# Side-chain variation in a minibinder against an L7/L12 domain protein

The starting design was a 92-residue helical minibinder that lay with its third and fourth helices against the target, a ribosomal protein L7/L12 C-terminal domain-containing protein. Nothing was tested at the bench: all structures and effects on binding were computed.

Target sequence: MGKWFDQAREIERLQRENQRLLALVTQLKACLGEEGLGEEGLGEEVSNVDVFGVSAEERQLVAAGRKVEAIKAYRERTRTDLVTAKNAIDSIS

Starting sequence: SSKIIEEVIILLVELGEDGSKDSVKKVIKKIKKSLKKLPEGSNESIVLELLLDDVKEIERKMDSSDSEEDKEEIKKYLKKIIKVAIDFLEDS

The two are predicted to dock like this:
């Protein structure tokens, strides 16, 4: 299938669900930490989950202040639409 | 310059309002003309290239679309593209 509308929407849906689940885990982690049972390492491992699959090269571009180039690189690598690529790069900015 | 992106946003808004093939062609023409005048690799030219690819896909989808669901999907995506373009304008 060459229609990026359909693929991009499904990827975005799955990524949003992953973000919701990560937010829920973070909220649960805070509750456990408030009771003195939480662990800092657990929260850090969840926070490191890369739901968009942003590459090291793209992360380096963002760190260098070259966000537009990172968006271009992400889209060319993943063949997603502009909105999806922009959202992915915004998530690590 | 940011003036070029602003002009493209205006044409994108017009396209979103009327949904016409003439409007999408006007956006494509404006972007292509602007790219000829901009340095390759500049942030502005990269932004315009990114927008052009999406607008060309929208044109292709409009040419093949027969259902109201497809037309509504295109309209929803156009609104998202306009917001992205505005973000680029504000960052420049």
């Amino acid at each position: 299938m060459g229609k990026w509308f359909d693929q991009a929407r499904e990827i975005e849906r799955l990524q949003r669900e992953n973000q919701r689940l990560l937010a829920l885990v973070t909220q649960l982690k805070a509750c456990l930490g408030e009771e003195g049972l939480g662990e800092e390492g657990l929260g850090e491992e969840v926070s490191n989950v890369d739901v968009f699959g942003v590459s090291a090269e793209e992360r380096q571009l963002v760190a260098a202040g070259r966000k537009v180039e990172a968006i271009k690189a992400y889209r060319e690598r993943t063949r997603t639409d502009l909105v999806t690529a922009k959202n992915a790069i915004d998530s690590i900015s | 310059s940011s003036k070029i992106i602003e002009e493209v946003i205006i044409l994108l808004v017009e396209l979103g309002e009327d949904g016409s093939k003439d409007s999408v062609k006007k956006v494509i023409k404006k972007i292509k003309k602007s790219l000829k005048k901009l340095p390759e690799g500049s942030n502005e030219s990269i932004v315009l290239e990114l927008l052009l690819d999406d607008v060309k896909e929208i044109e292709r989808k409009m040419d093949s679309s027969d259902s109201e669901e497809d037309k509504e999907e295109i309209k929803k995506y156009l609104k998202k593209i306009i917001k992205v373009a505005i973000d680029f304008l504000e960052d420049s």

On helix 3, the binder's N43, I46 and V47 gathered around target V68, while L50 and L51 met target L82. Its E49 formed a salt bridge with target K72, and its D53 and D54 with target R75. On helix 4, Y77 reached target W4, F5, D81 and V83, and V84 and F88 covered a patch spanning target V68, I71, L82, V83 and K86. Each variant was made from, and compared with, the best design at the time, called the incumbent.

## 1. P39K/E73S/Y77F/L89A

The calculation strongly disfavored P39K/E73S/Y77F/L89A. Serine at 73 gave up the salt bridge to target R9. Lacking tyrosine's hydroxyl, F77 lost the hydrogen bonds to target D81 and the backbone of L82 and V83, and rested only against D81. Binder positions 39 and 89 lay outside the interface. No single swap could be blamed.

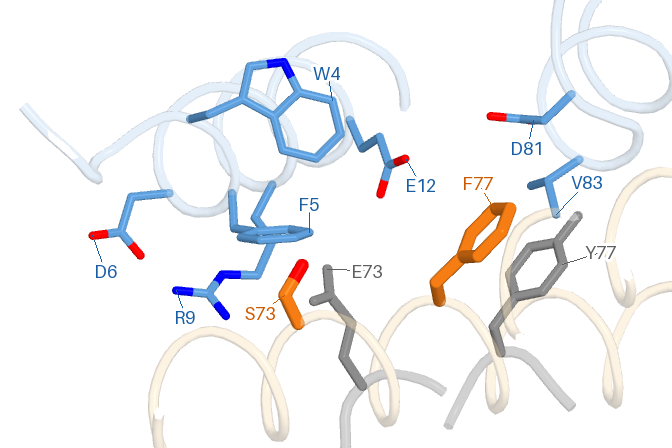
Y77F/E73S near target W4, F5, R9, D81 and V83, with old side chains gray, new ones orange and target residues blue. Only one of the repeated predictions is pictured each time, with dashes for its possible hydrogen bonds; only those that persist from model to model count as bonds in the text.

## 2. E57W/Y77V/F88W

With E57W/Y77V/F88W, predicted affinity fell steeply, and no reliable binding mode emerged. The binder's E57 had touched target W4, and its Y77 and F88 had made broad aromatic contacts. Valine may have been too short at 77, or tryptophan too bulky at 57 or 88.

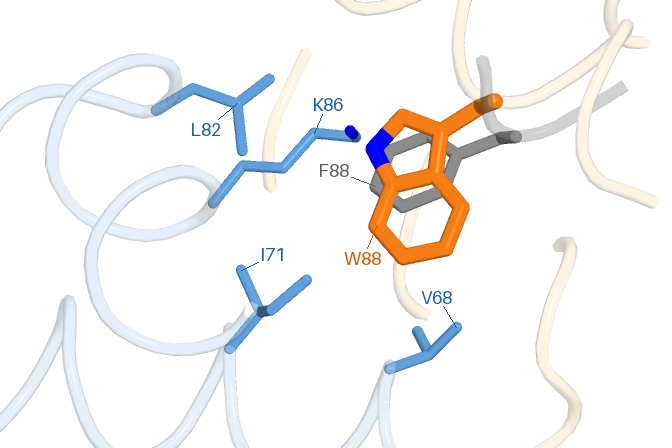
F88W with target V68, I71, L82 and K86.

## 3. I81W

The single swap I81W made the modelled interface deteriorate sharply. Isoleucine had only grazed target V83, and tryptophan pressed against it. However, the binder's L51 lost target L82, and its Y77 lost packing with target D81 and V83. The large indole ring probably gained its contact by crowding out its neighbors.

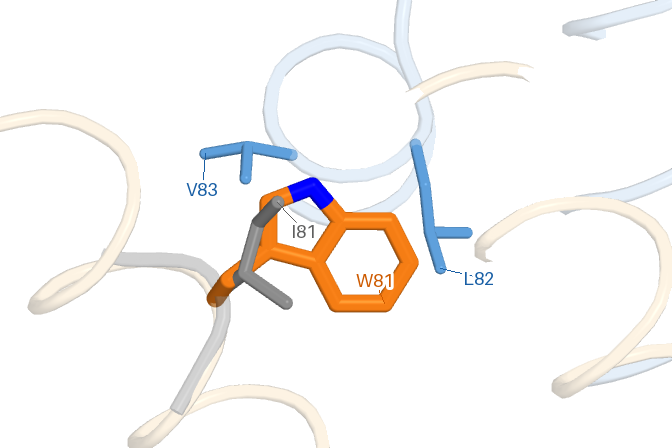
I81W beside target L82 and V83.

## 4. D53E

D53E was favored by the calculation and became the incumbent. Both acids lay against target R75 and formed a salt bridge with it, so the contacts at this position did not explain the gain. Glutamate's extra methylene may have let the charges meet with less strain.

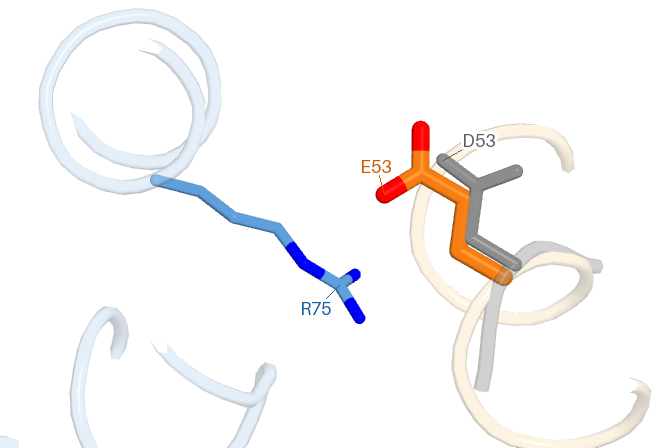
D53E and target R75.

## 5. L50P/D54S/R60F/F88I

Predicted affinity dropped far below the incumbent's for L50P/D54S/R60F/F88I, which could not be placed with confidence. In the incumbent, L50 met target I71, K72 and L82, while D54 paired with target R75 and hydrogen-bonded to the backbone of target L82. Proline could have disrupted helix 3, serine removed a charge, and isoleucine replaced a broad ring at 88. Binder R60 had made no lasting contact.

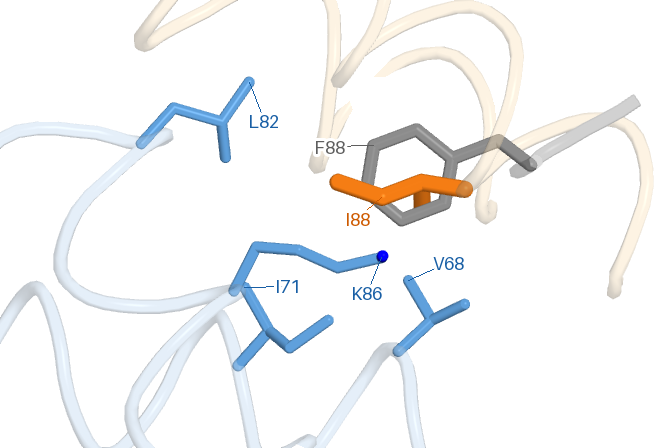
F88I with target V68, I71, L82 and K86.

## 6. L50Q/E57Q/V84D

L50Q/E57Q/V84D was heavily disfavored, and the model found no dependable arrangement for it. The binder's L50 and V84 had both touched target L82, so an amide and a carboxylate now replaced nonpolar groups there. The cost of shielding such groups from water was a plausible cause, although the swap at 57, next to target W4, could also have contributed.

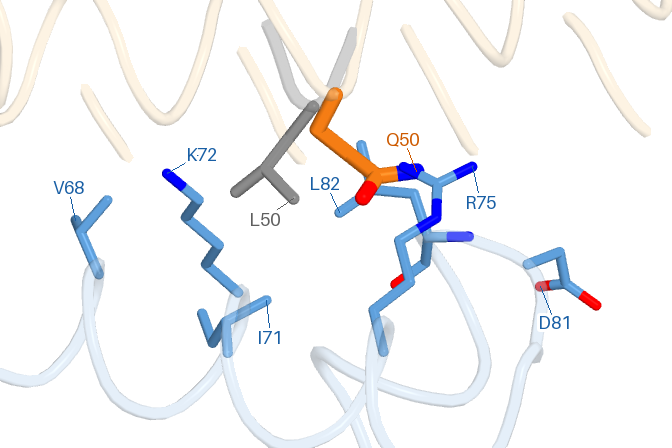
L50Q, laid onto the earlier design's pose, with target V68, I71, K72, R75, D81 and L82.

## 7. E53Y/D54Y/K61S/E73T

The modelled interface deteriorated greatly under E53Y/D54Y/K61S/E73T, and the binder docked differently. The salt bridges from binder positions 53 and 54 to target R75 disappeared, as did those positions' other contacts. Y53 now lay against target V83, and Y54 brushed target K86. Binder S61 and T73 no longer held target F5 and R9. The lost acids may have helped fix the binder's orientation.

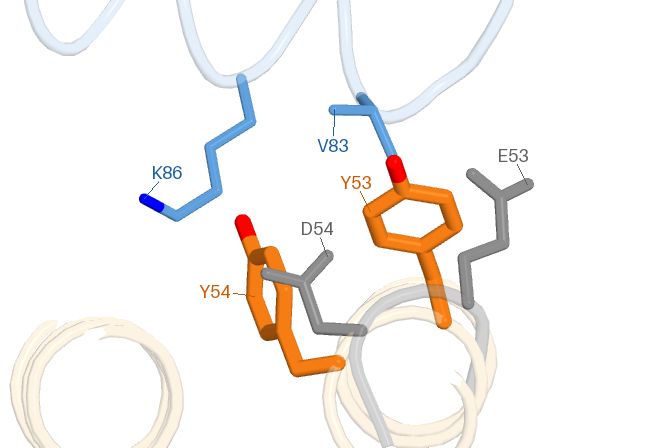
E53Y/D54Y with target V83 and K86, the old binder laid onto the new pose.

## 8. V84A

V84A left predicted affinity about level, and the incumbent stayed. Alanine kept target L82 but lost V83 and K86, and the binder shifted, with its L50 leaving target I71 and its L51 leaving target L82. New salt bridges, from binder K80 to target D81 and binder D91 to target K86, may have offset the lost packing.

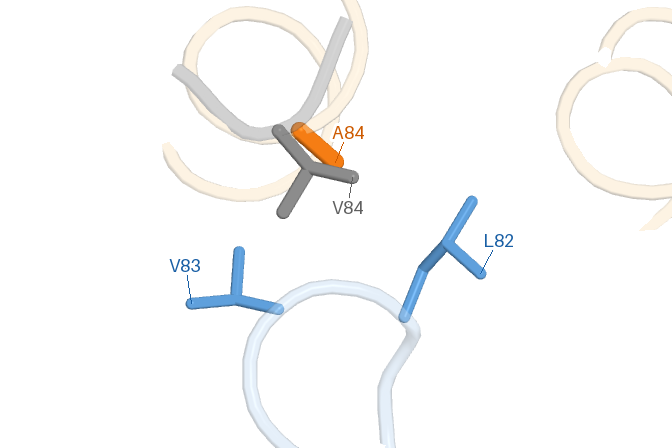
V84A with target L82 and V83, the old binder laid onto the new pose.

## 9. I58M

The calculation was indifferent to I58M, which was not kept. Neither side chain engaged the target consistently, so exchanging one hydrophobic residue for another apparently mattered little here.

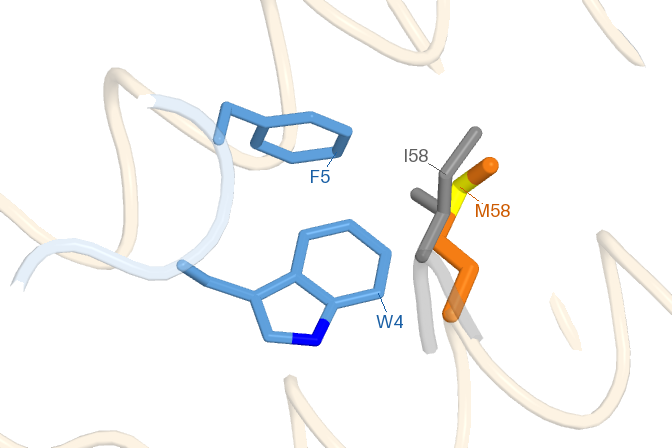
I58M with target W4 and F5.

## 10. N43M/L50I/E57F/R60D

For N43M/L50I/E57F/R60D, predicted affinity fell a long way, and no credible complex formed. The binder's N43 had touched target V68, its E57 target W4, and its R60 nothing persistently. Isoleucine preserved the hydrophobicity of position 50, but branching close to the backbone may have fitted poorly among target I71, K72 and L82. The accompanying swaps left this uncertain.

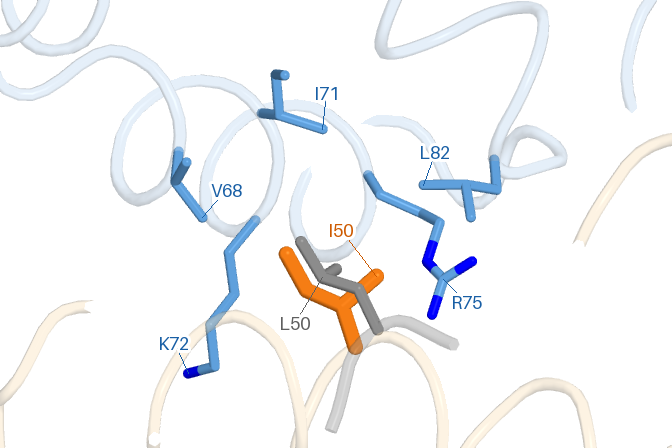
L50I among target V68, I71, K72, R75 and L82.

## 11. L50M/Y77F/K80R/I81L

The modelled interface improved with L50M/Y77F/K80R/I81L, which replaced the incumbent. M50 kept leucine's contacts, including a hydrogen bond from its backbone to target R75, and also lay along that arginine. A flexible, unbranched chain may suit this mix of nonpolar residues and long basic side chains. Binder L81 kept target L82 and V83, and binder R80 kept V83, though without lysine's salt bridge to target E12 in this model.

The gain came despite other losses. Binder F77 touched target D81 and V83 but gave up W4, F5 and the hydrogen bond to D81, and binder E49 lost its salt bridge to target K72. Y77F had also appeared in variant 1, so the tyrosine hydroxyl was evidently dispensable in at least one setting.

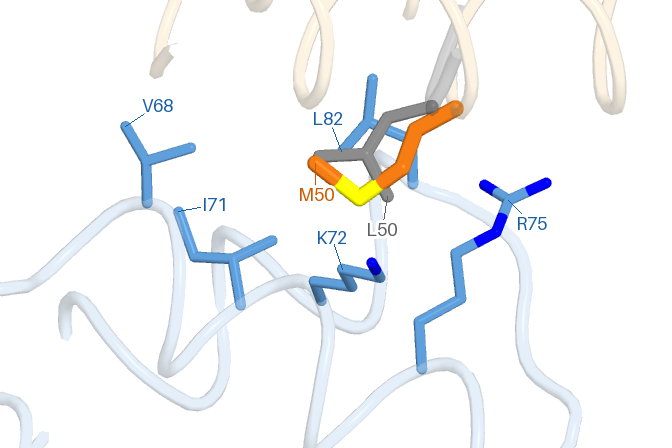
L50M with target V68, I71, K72, R75 and L82, the old binder laid onto the new pose.

## 12. K21A/F88L/E90R

Predicted affinity rose with K21A/F88L/E90R, and all three swaps were carried forward. Binder L88 kept target I71, L82 and K86 but not V68, while positions 21 and 90 stayed out of contact. Binder I74 gained target F5, whereas L51 lost target L82 and D87 its salt bridge to target K86. The smaller leucine may have let the helix settle better, but the contacts gave no clear explanation.

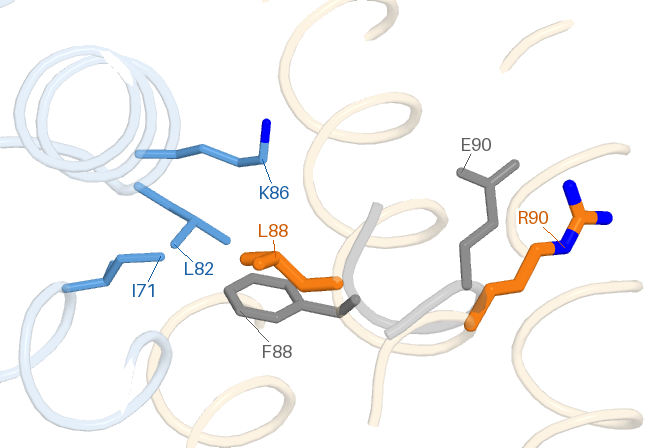
F88L/E90R with target I71, L82 and K86, the old binder laid onto the new pose.

## 13. K33R/E57S/V84A/A85M

The calculation disfavored K33R/E57S/V84A/A85M. Binder A84 kept only target K86, and binder L88 also lost target L82, although D87 regained its salt bridge to target K86. S57 skimmed target W4, and binder R33 and M85 made no lasting contact. Thinner cover over target L82 may have mattered, but V84A alone had been neutral in an earlier incumbent.

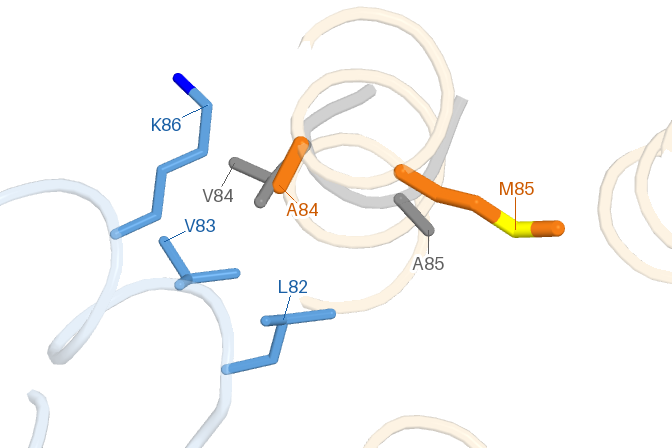
V84A/A85M near target L82, V83 and K86.

## 14. E57A

E57A produced no appreciable change in predicted affinity and was set aside. Glutamate had only skirted target W4 and F5. Alanine sat against F5, and binder K61 gained target W4, suggesting that the acid had contributed little at this aromatic edge.

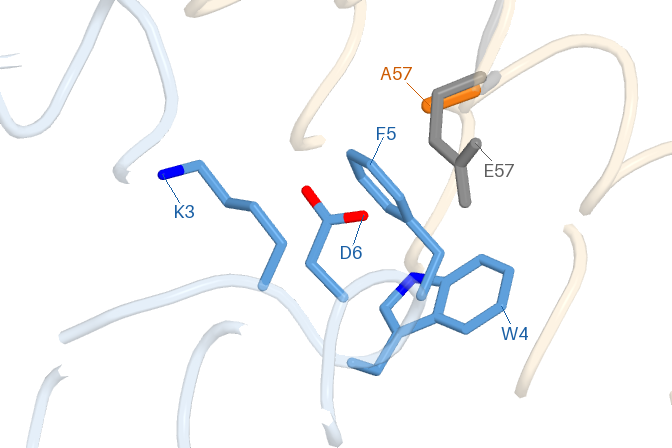
E57A with target K3, W4, F5 and D6.

## 15. S92N

With S92N, the modelled interface was essentially as good as before, and the incumbent stood. Both small polar residues made only glancing contact with target V68, as might be expected at the binder's C-terminus. Binder E73 drew near the like-charged target D6 without evident cost.

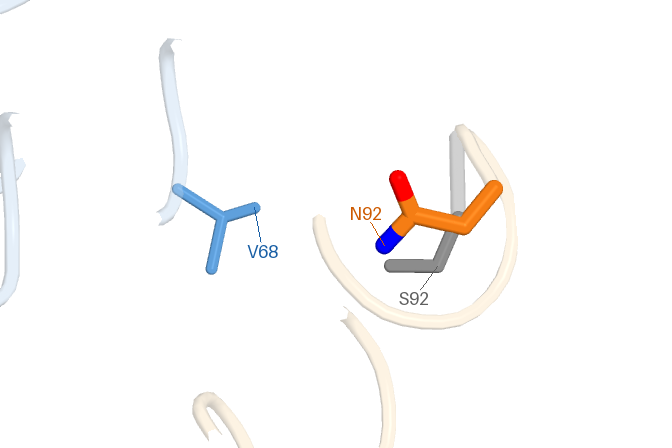
S92N and target V68.

## 16. N43S

N43S was neither favored nor disfavored, and asparagine was retained. The shorter serine reduced the contact with target V68 to a light touch, which implied that this contact carried little weight.

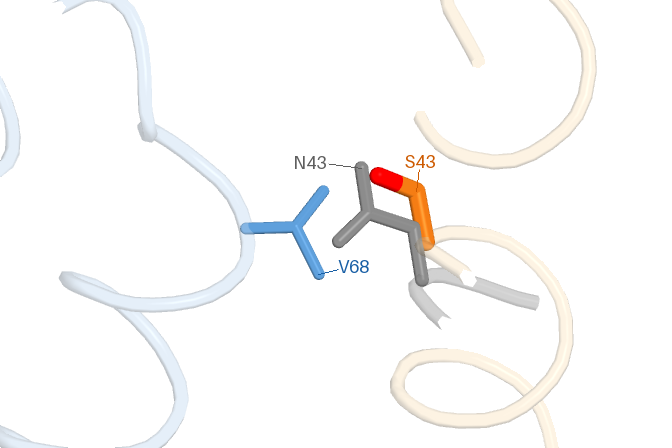
N43S and target V68.

## 17. E14R

Predicted affinity held steady under E14R, which was not adopted. The swap reversed a charge on binder helix 1, where neither residue reached the target.

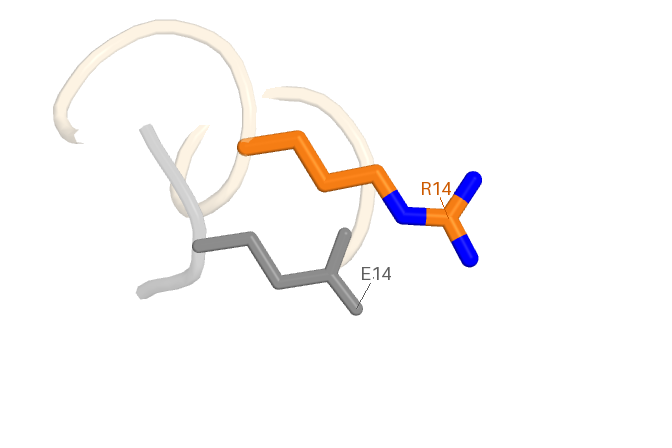
E14R, with no target residue close enough to be drawn.

## 18. E53D/L81K/V84A/L88H

E53D/L81K/V84A/L88H was strongly disfavored, leaving no trustworthy pose. It undid the favorable lengthening of the acid facing target R75 and altered binder positions 81, 84 and 88, all of which had touched target L82. A charged lysine and a polar histidine were probably poor partners for that nonpolar surface, and alanine offered less cover.

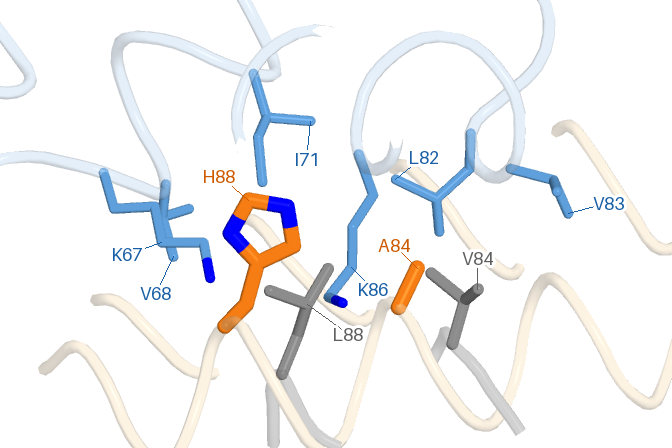
V84A/L88H, laid onto the earlier design's pose, with target K67, V68, I71, L82, V83 and K86.

## 19. I46K

I46K made no real difference to predicted affinity, so the incumbent remained. Lysine kept the contacts with target V68 and K72 and added a salt bridge to target E69, while binder K61 gained target G2. The new ion pair may only have repaid the cost of desolvating it and of placing a positive charge beside target K72.

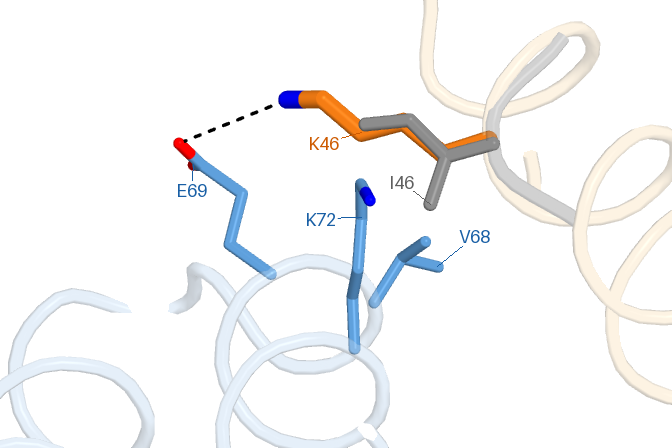
I46K with target V68, E69 and K72.

## The final design and what the predictions favor

The best design was variant 12, carrying K21A/L50M/D53E/Y77F/K80R/I81L/F88L/E90R. Its predicted affinity was far above that of the start, and its interface was modelled with confidence.

Final sequence: SSKIIEEVIILLVELGEDGSADSVKKVIKKIKKSLKKLPEGSNESIVLEMLLEDVKEIERKMDSSDSEEDKEEIKKFLKRLIKVAIDLLRDS

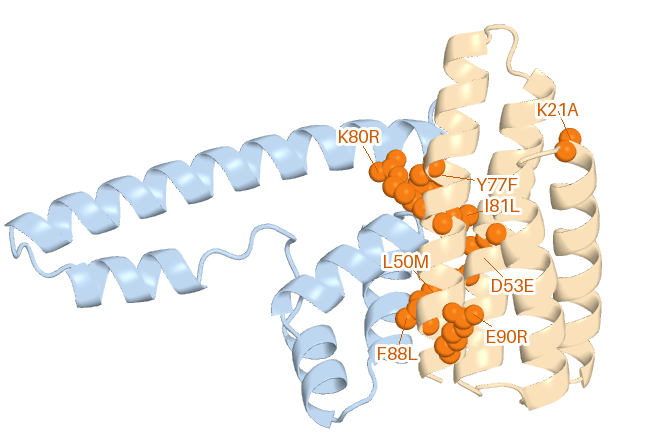
The whole final complex, with the target pale blue, the binder pale orange and side chains that differ from the start as orange spheres.

The predictions favored moderately sized nonpolar side chains over target I71, L82 and V83, supplied by binder M50, L81, V84 and L88, with F77 alongside. Apart from the original valine, these arrived in groups, so their separate worth remained unknown. They also favored acids facing target R75: glutamate at binder position 53, the only swap to bring a gain alone, and aspartate at 54, which also hydrogen-bonded to the backbone of target L82.

Around this center, binder I46 and V47 covered target V68, binder K61 and I74 met target F5, and binder E73 and R80 paired with target R9 and E12 in the final model. Single swaps at binder positions 14, 43, 46, 57, 58 and 92 were tolerated without predicted benefit, as was alanine at 84.

The clearest thing to avoid was tryptophan at binder position 81. On the weaker evidence of combined swaps, the predictions also argued against proline in helix 3, removal of the acids facing target R75, and polar or charged side chains at binder positions 50, 81, 84 and 88, where the target presented its nonpolar patch.